# Mutations in a minibinder against a Fic protein

The target is Filamentation induced by cAMP protein Fic, from Hyphomicrobiales.

Target sequence: MPELIEELCDYVNDNWEAKTALHLAAYIMWRLNWIHPFSDGNGRTSRILSYVVLCIRIGYVLPGSKTIPDQIVDNRKPYFDALEAADDAWKTGIIDLNRMEKLLESLLAVQLTDILDQAAGTHHLEP

Starting binder sequence: SPIYQFAKLFFVVARQSGKAKSIIKQQIAILEKKGTDDSLDLAEDLKMILAVANELEAEYDAYNN

Predicted structure:
């Protein structure tokens, strides 16, 4: 257990500059769930830690009240699918976070678009 | 303790970015202002993580001084 967390920390430290903010956030989200270090609270803690590291790597607290963690809680199926995809790749020793990265990117876009809609008063025309 | 493990992550991240602690504190304030049971629980988790990360930093500085 401590060795796995140290490995996680080494990955984040060693790849801080070389990998994107979305990659690092996706890695933390997936790896903490995979290690499963708590008796309970693993889901919420991994989501908030991943989100905070995303903000730190970007350089500021992301704006918007409809945050990535809140959106995951509201619709968990794509999140579980993304975790499962990363788990499957890891069975052969491969880190493949493409599904999680695409999910986080889409949720980020929703978070930021919500702010823009509020600021501009723009409404979607559907229906 | 899982909090100690997560604090280790933030200790590492804080050494990579001088903004890490300020961003964590801002996120804590946002969660406390939101005020739901879930957001308050998350704020407490981040507070404990930050407190332990500060202890780790103090131990590191003492060892290297």
């Amino acid at each position: 257990m401590p060795e796995l967390i140290e490995e996680l920390c080494d990955y984040v430290n060693d790849n801080w500059e070389a990998k994107t903010a979305l990659h690092l956030a996706a890695y933390i989200m997936w790896r903490l769930n995979w290690i499963h270090p708590f008796s309970d609270g693993n889901g919420r803690t991994s989501r908030i830690l991943s989100y905070v590291v995303l903000c730190i790597r970007i350089g500021y607290v992301l704006p918007g009240s409809k945050t990535i963690p809140d959106q995951i809680v509201d619709n968990r199926k794509p999140y579980f699918d993304a975790l499962e995809a990363a788990d499957d790749a890891w069975k052969t020793g491969i880190i493949d976070l493409n599904r999680m990265e695409k999910l986080l990117e889409s949720l980020l876009a929703v978070q930021l678009t919500d702010i823009l809609d509020q600021a501009a008063g723009t409404h979607h025309l559907e229906p | 303790s899982p909090i100690y493990q997560f604090a280790k992550l933030f200790f590492v991240v804080a050494r990579q970015s001088g903004k890490a602690k300020s961003i964590i504190k801002q996120q804590i304030a946002i969660l406390e202002k939101k005020g739901t049971d879930d957001s308050l629980d998350l704020a407490e988790d981040l507070k404990m993580i930050l407190a332990v990360a500060n202890e780790l930093e103090a131990e590191y500085d003492a060892y290297n001084n």

Every structure and every effect on binding described here comes from computation, not experiment.

1. The starting binder receives P2G, F6A, K8A and I23S. Originally, P2 touches target F38, F6 lies against target L32, F38, T45 and L49, K8 meets target C9, and I23 covers target C55, I56 and G59 to V61. Predicted affinity falls sharply, and the mutations are dropped. The smaller residues at most graze the target, so lost nonpolar packing is the likely cause.

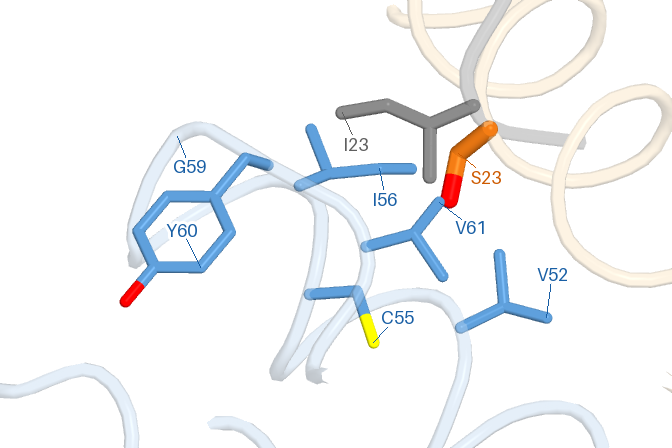
Binder I23S, with the old side chain gray and the new orange, beside target C55, I56 and V61 in blue. Dashes in these pictures mark polar contacts in a single prediction; some don't hold up in repeat predictions, and the text doesn't count them.

2. This step combines L9W, K19P, I23R and I49T. Binder L9 rests on target L8, V12 and I28, K19 and I23 share target G59, and I49 touches target L49. The variant is predicted to bind much more weakly than the start. The binder shifts, W9 meets target P2 and I5 instead, and Q16 loses its hydrogen bonds to target N13. Tryptophan may be too large for the leucine's site.

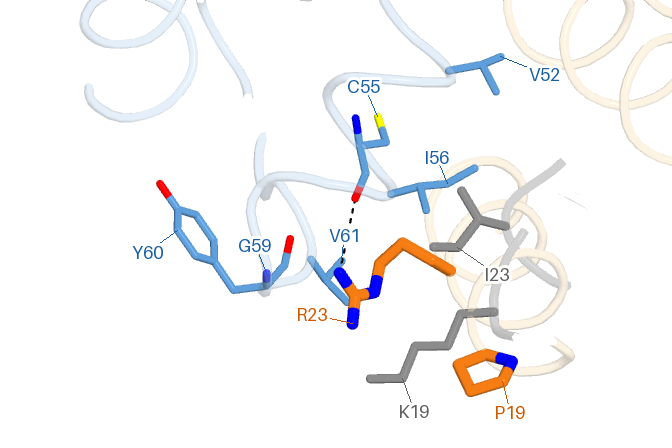
Binder I23R and K19P near target I56, G59, Y60 and V61.

3. S17T, K19H, A20D and L46V come next. Binder S17 grazes target W16 and I56, while K19, A20 and L46 touch target G59, I56 and I48, respectively. By the model, this design is far less likely to bind than the start. It cannot be placed reliably, though burying an aspartate against target I56 is a plausible cost.

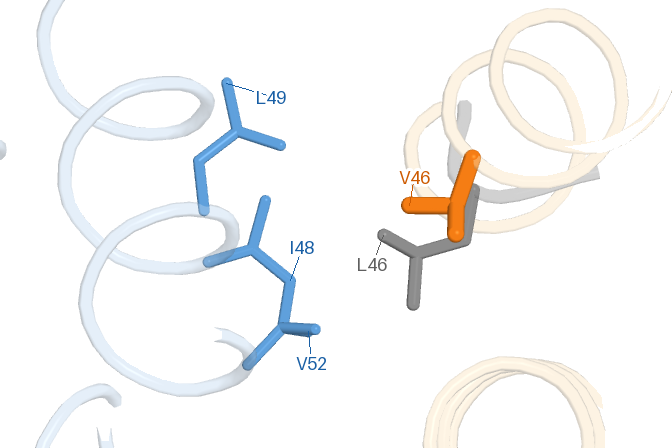
Binder L46V beside target I48, L49 and V52.

4. The mutations are F10W, K19T, L42K and L46F. Binder F10 contacts target L49 and V52, K19 meets target G59, and both leucines touch target I48. The set is computed to be strongly unfavorable, so the start remains the best design so far. In a shifted pose, K42 forms a salt bridge with target D70, but W10 and T19 find no stable partner. The bulkier rings may keep the helices from seating.

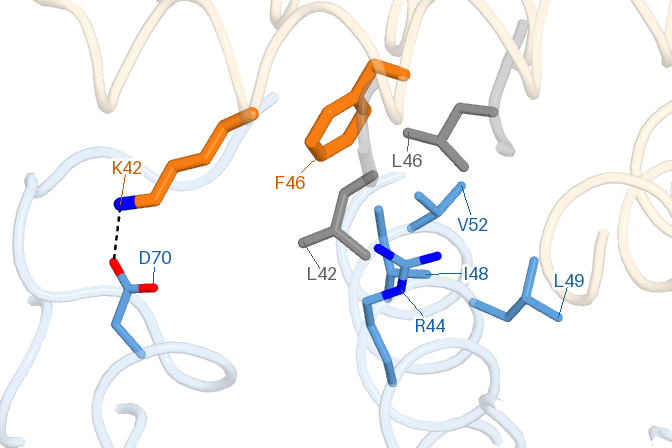
Binder L46F and L42K with target R44, I48 and D70.

5. F6Y, K34E, L42G and D45S alter the ring on target L32, a leucine on target I48, and the salt bridges from K34 to target D70 and D45 to target R44. Predicted affinity falls far below that of the start. No dependable pose emerges, but removing both charge pairs and a packing side chain could account for the decline.

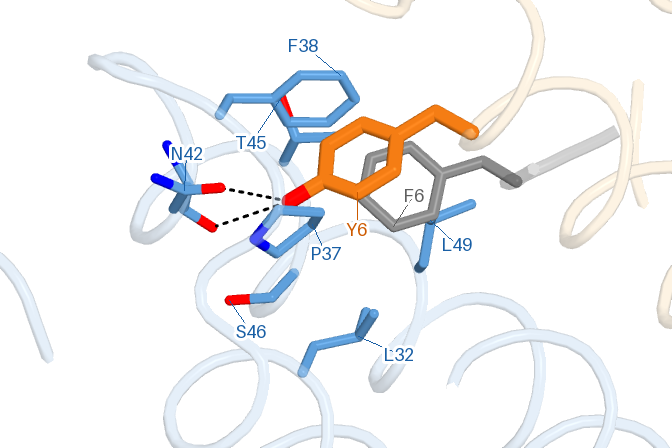
Binder F6Y among target L32, F38, T45 and L49.

6. The step makes Q5I, V12Y, S17Q and I23V. Binder Q5 touches target I5, V12 meets target C9 and N13, and S17 brushes target I56, where I23 also rests. The variant is predicted to bind more weakly than the start. Although Q17 gains a hydrogen bond to the backbone of target I56, Y12 loses target C9 and V23 loses target G59. The net effect may be a looser fit.

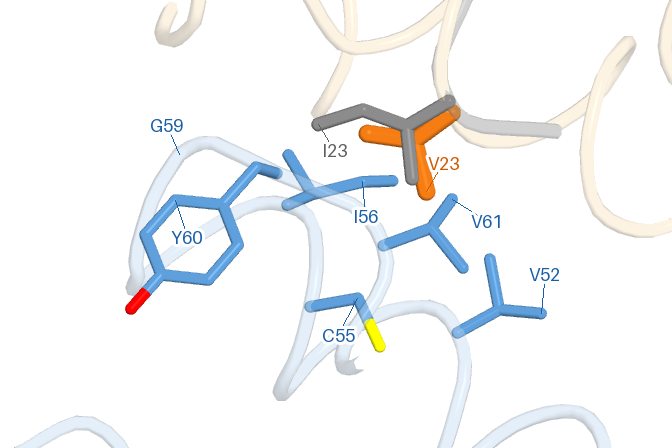
Binder I23V beside target C55, I56, Y60 and V61.

7. Q5D, Q16R, S17D and I23Y are made together. Binder Q5 lies on target I5, Q16 hydrogen-bonds to target N13, and S17 and I23 adjoin target I56. Predicted affinity rises greatly, and this becomes the best design so far. D5 now hydrogen-bonds to target H36, and Y23 to the backbone of target G59 and Y60. D17 leans on target I56, while R16 keeps target W16 but gives up the bonds to N13. The new polar contacts may drive the gain, although no mutation is tested alone.

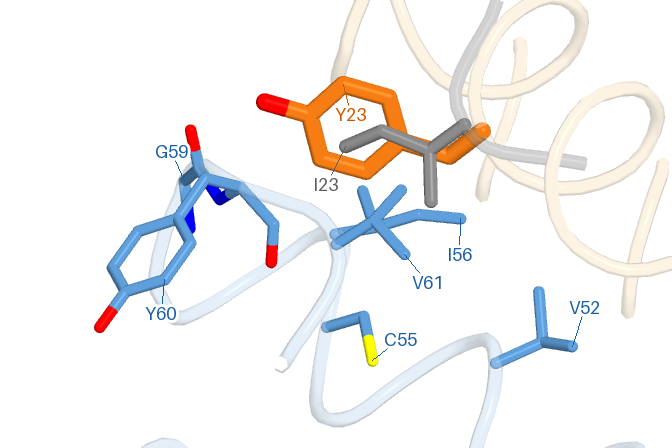
Binder I23Y with target C55, I56, G59 and Y60.

8. The step 7 design receives K8S, Q26H, Q27N and L42F. Binder K8 skims target I5 and C9, Q26 touches target V61, Q27 spans target I48, Y51 and V52, and L42 meets target R44 and I48. The combination is computed to be highly unfavorable. Its placement is uncertain, but asparagine may fall short of the target helix, or phenylalanine may crowd it.

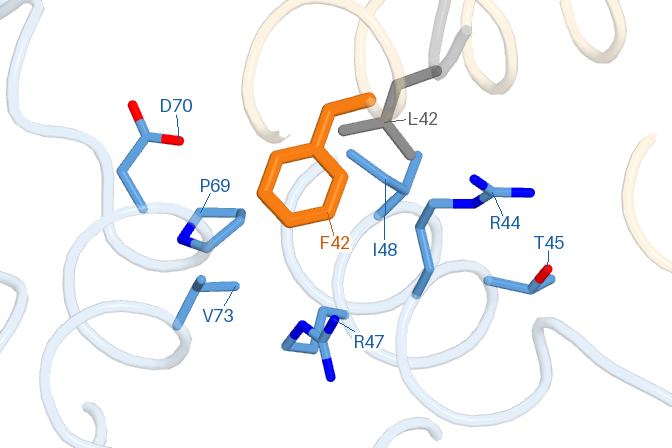
Binder L42F near target R44, I48 and D70.

9. A20W, Y23F, I24F and K34W follow. Binder A20 and I24 sit against target I56 and V52, Y23 bonds to the target backbone, and K34 pairs with target D70. The model rates binding much less likely than for the step 7 design and gives no trustworthy pose. Large rings could overfill these sites, and tryptophan cannot preserve the salt bridge.

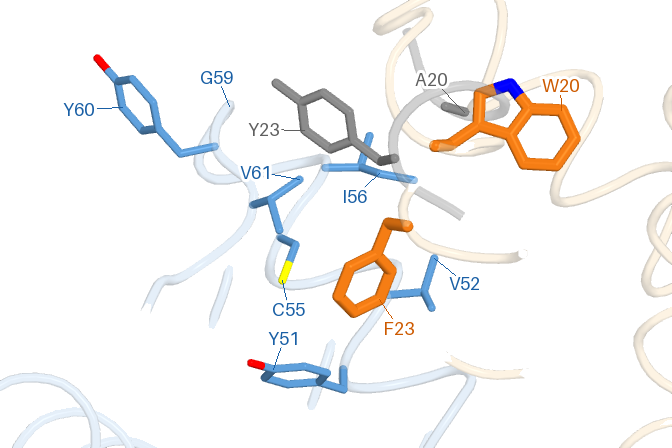
Binder Y23F and A20W beside target V52, I56 and Y60.

10. This step introduces D5F, L9I, V12H and D17M. Binder D5 bonds to target H36, L9 nestles among target L8, V12 and I28, binder V12 meets target C9 and N13, and D17 touches target I56. Predicted affinity falls steeply, and the step 7 design stays. The new contacts are unresolved, but losing the bond to the histidine and reshaping the first helix's face may both contribute.

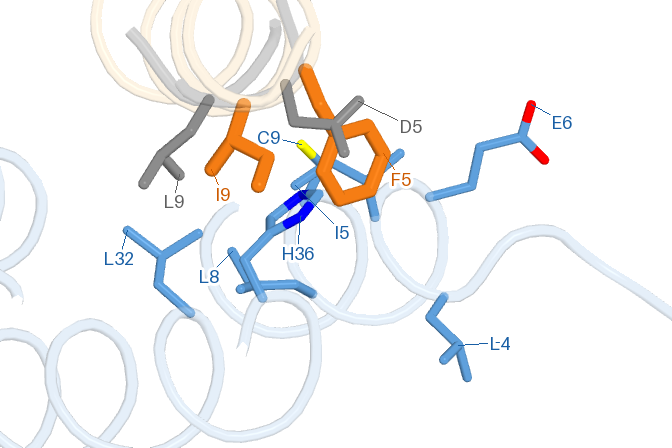
Binder L9I and D5F, overlaid on the earlier design's pose, near target I5, L8 and H36.

11. The mutations are F6K, F10Y, R16H and Q27M. Both binder phenylalanines touch target L49, R16 lies on target W16, and Q27 reaches target I48, Y51 and V52. Binding is predicted to be far weaker than for the best design so far. No reliable structure is available, though a lysine charge between target L32 and L49 would probably be costly.

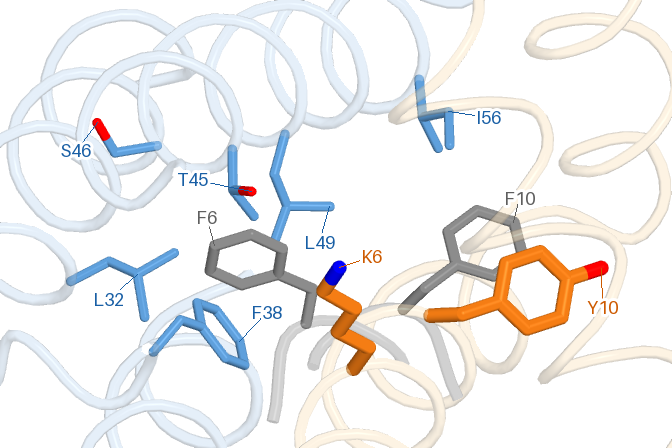
Binder F6K and F10Y with target L32, T45 and L49.

12. F6Y, Y23K, L42F and L46E change the rings on target L32 and I56 and the two leucines on target I48. They are computed to be very unfavorable and are not kept. The binder's position is undetermined, but new charges at positions 23 and 46 would seem poorly matched to these nonpolar surfaces.

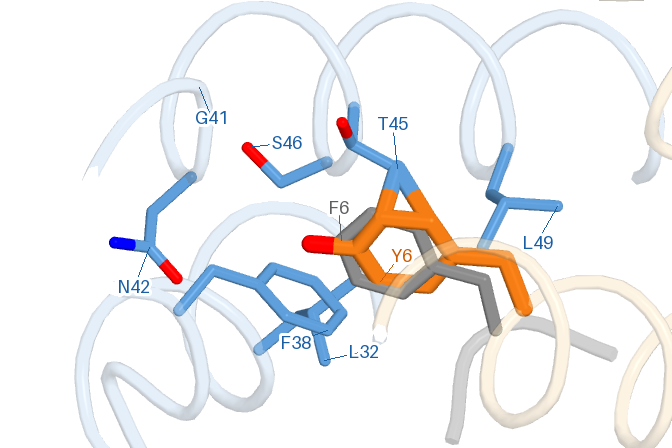
Binder F6Y beside target L32, T45, S46 and L49.

13. Next come R16T, Q27N, L31H and L42R. Binder R16 touches target W16, Q27 and L42 contact target I48, and L31 only brushes it. Predicted affinity falls a long way below that of the step 7 design. With no credible pose, one possibility is that R42 repels target R44, which the leucine also touches.

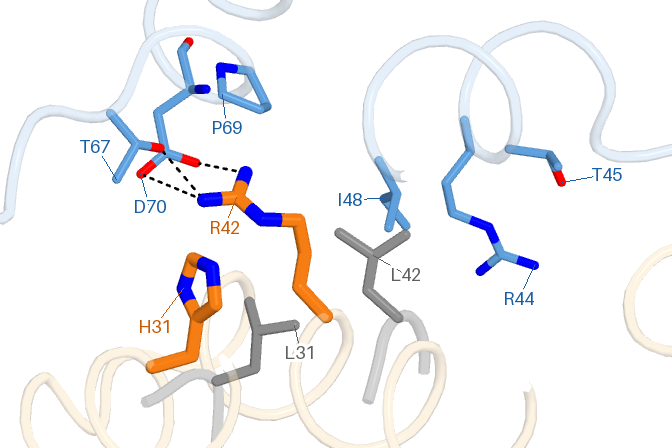
Binder L42R and L31H near target R44, I48 and D70.

14. The step combines I3M, D5N, F10L and K34R. Binder I3 grazes target T45, D5 bonds to target H36, F10 touches target L49, and K34 pairs with target D70. By the model, the variant is less likely to bind than the best design so far. N5 and R34 preserve the polar links, but M3 and L10 make no lasting contact, and binder L9 loses target V12. Looser packing along the first helix may be responsible.

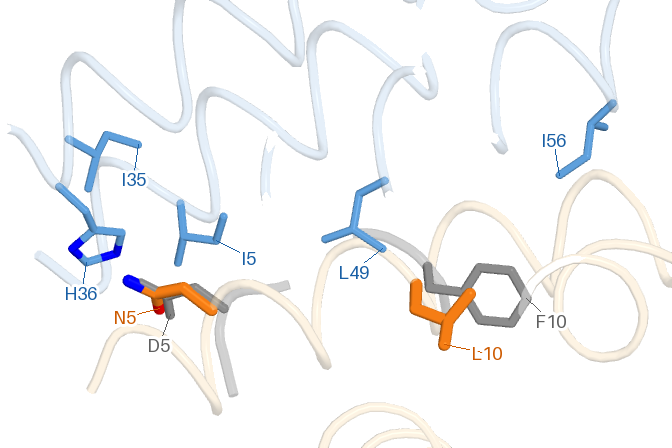
Binder D5N and F10L with target I5, H36 and L49.

15. F6L, D38I, D45R and L46I are introduced. Binder F6 covers target L32, T45, S46 and L49, D38 pairs with target R44, D45 bonds to target T45, and L46 touches target I48. The design is predicted to bind more weakly and is set aside. L6 and I46 still make nonpolar contacts, but the salt bridge disappears and R45 sits close to target R44, suggesting an electrostatic penalty. Binder D5 also loses its bond to target H36.

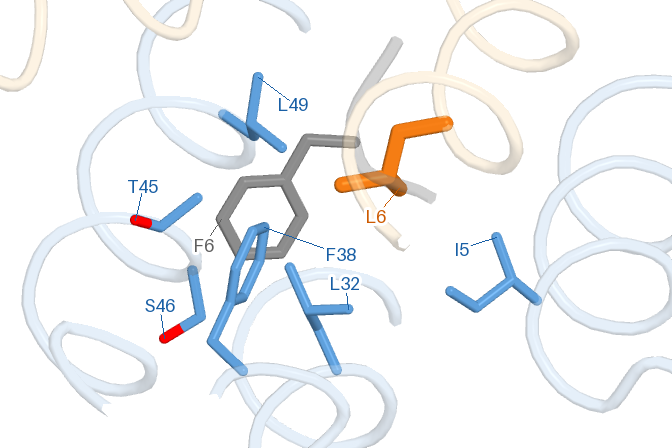
Binder F6L among target I5, L32, F38 and L49.

16. The mutations are F6Y, S22D, Y23I and D45N. Binder F6 and D45 share target T45, S22 has no stable partner, and Y23 bonds to the backbone of target G59 and Y60. The variant is predicted to bind more tightly than the step 7 design and replaces it. Y6 and N45 keep their predecessors' contacts, and D22 stays free. I23 gives up the backbone bonds but reaches target V61, and K19 regains target G59. These contacts do not clearly explain the gain, but the outcome suggests that F6Y alone does not account for steps 5 and 12.

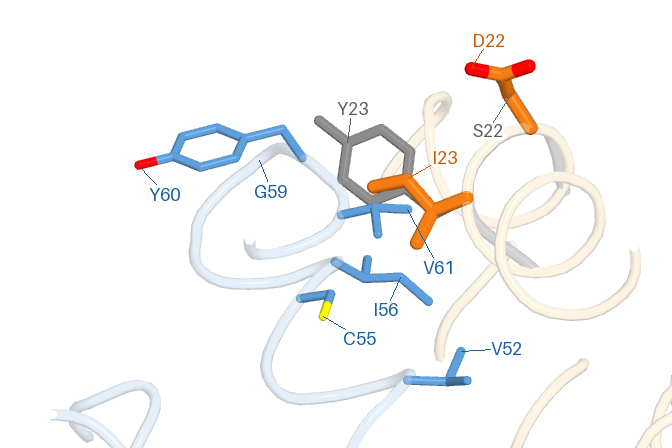
Binder Y23I and S22D near target C55, I56, Y60 and V61.

The best design overall comes from step 16. It carries Q5D, F6Y, Q16R, S17D, S22D and D45N, with isoleucine restored at position 23, and is predicted to bind far more tightly than the start.

Final binder sequence: SPIYDYAKLFFVVARRDGKAKDIIKQQIAILEKKGTDDSLDLAENLKMILAVANELEAEYDAYNN

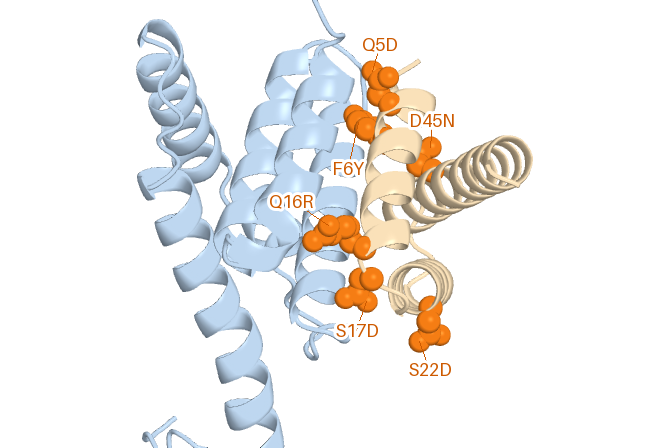
The final complex, with the target pale blue, the binder pale orange and side chains that differ from the start as orange spheres.

The predictions favor a closely fitted nonpolar core with polar partners at its edge, although grouped mutations make each preference an inference. On the binder's first helix, that means phenylalanine or tyrosine at 6 for target L32 and L49, leucine at 9 for target L8, V12 and I28, and valines at 12 and 13. Around target I56, the favored designs have alanine at 20 and isoleucine or tyrosine at 23. Near target I48, they keep Q27, L42 and L46.

At the edge, the predictions favor a hydrogen-bonding residue at 5 for target H36, aspartate or asparagine at 45 for target T45, a positive charge at 34 for target D70, and a negative one at 38 for target R44. They disfavor combinations that strip core side chains, crowd the core with larger rings, put charges on its nonpolar contacts, or bring positive charge beside target R44.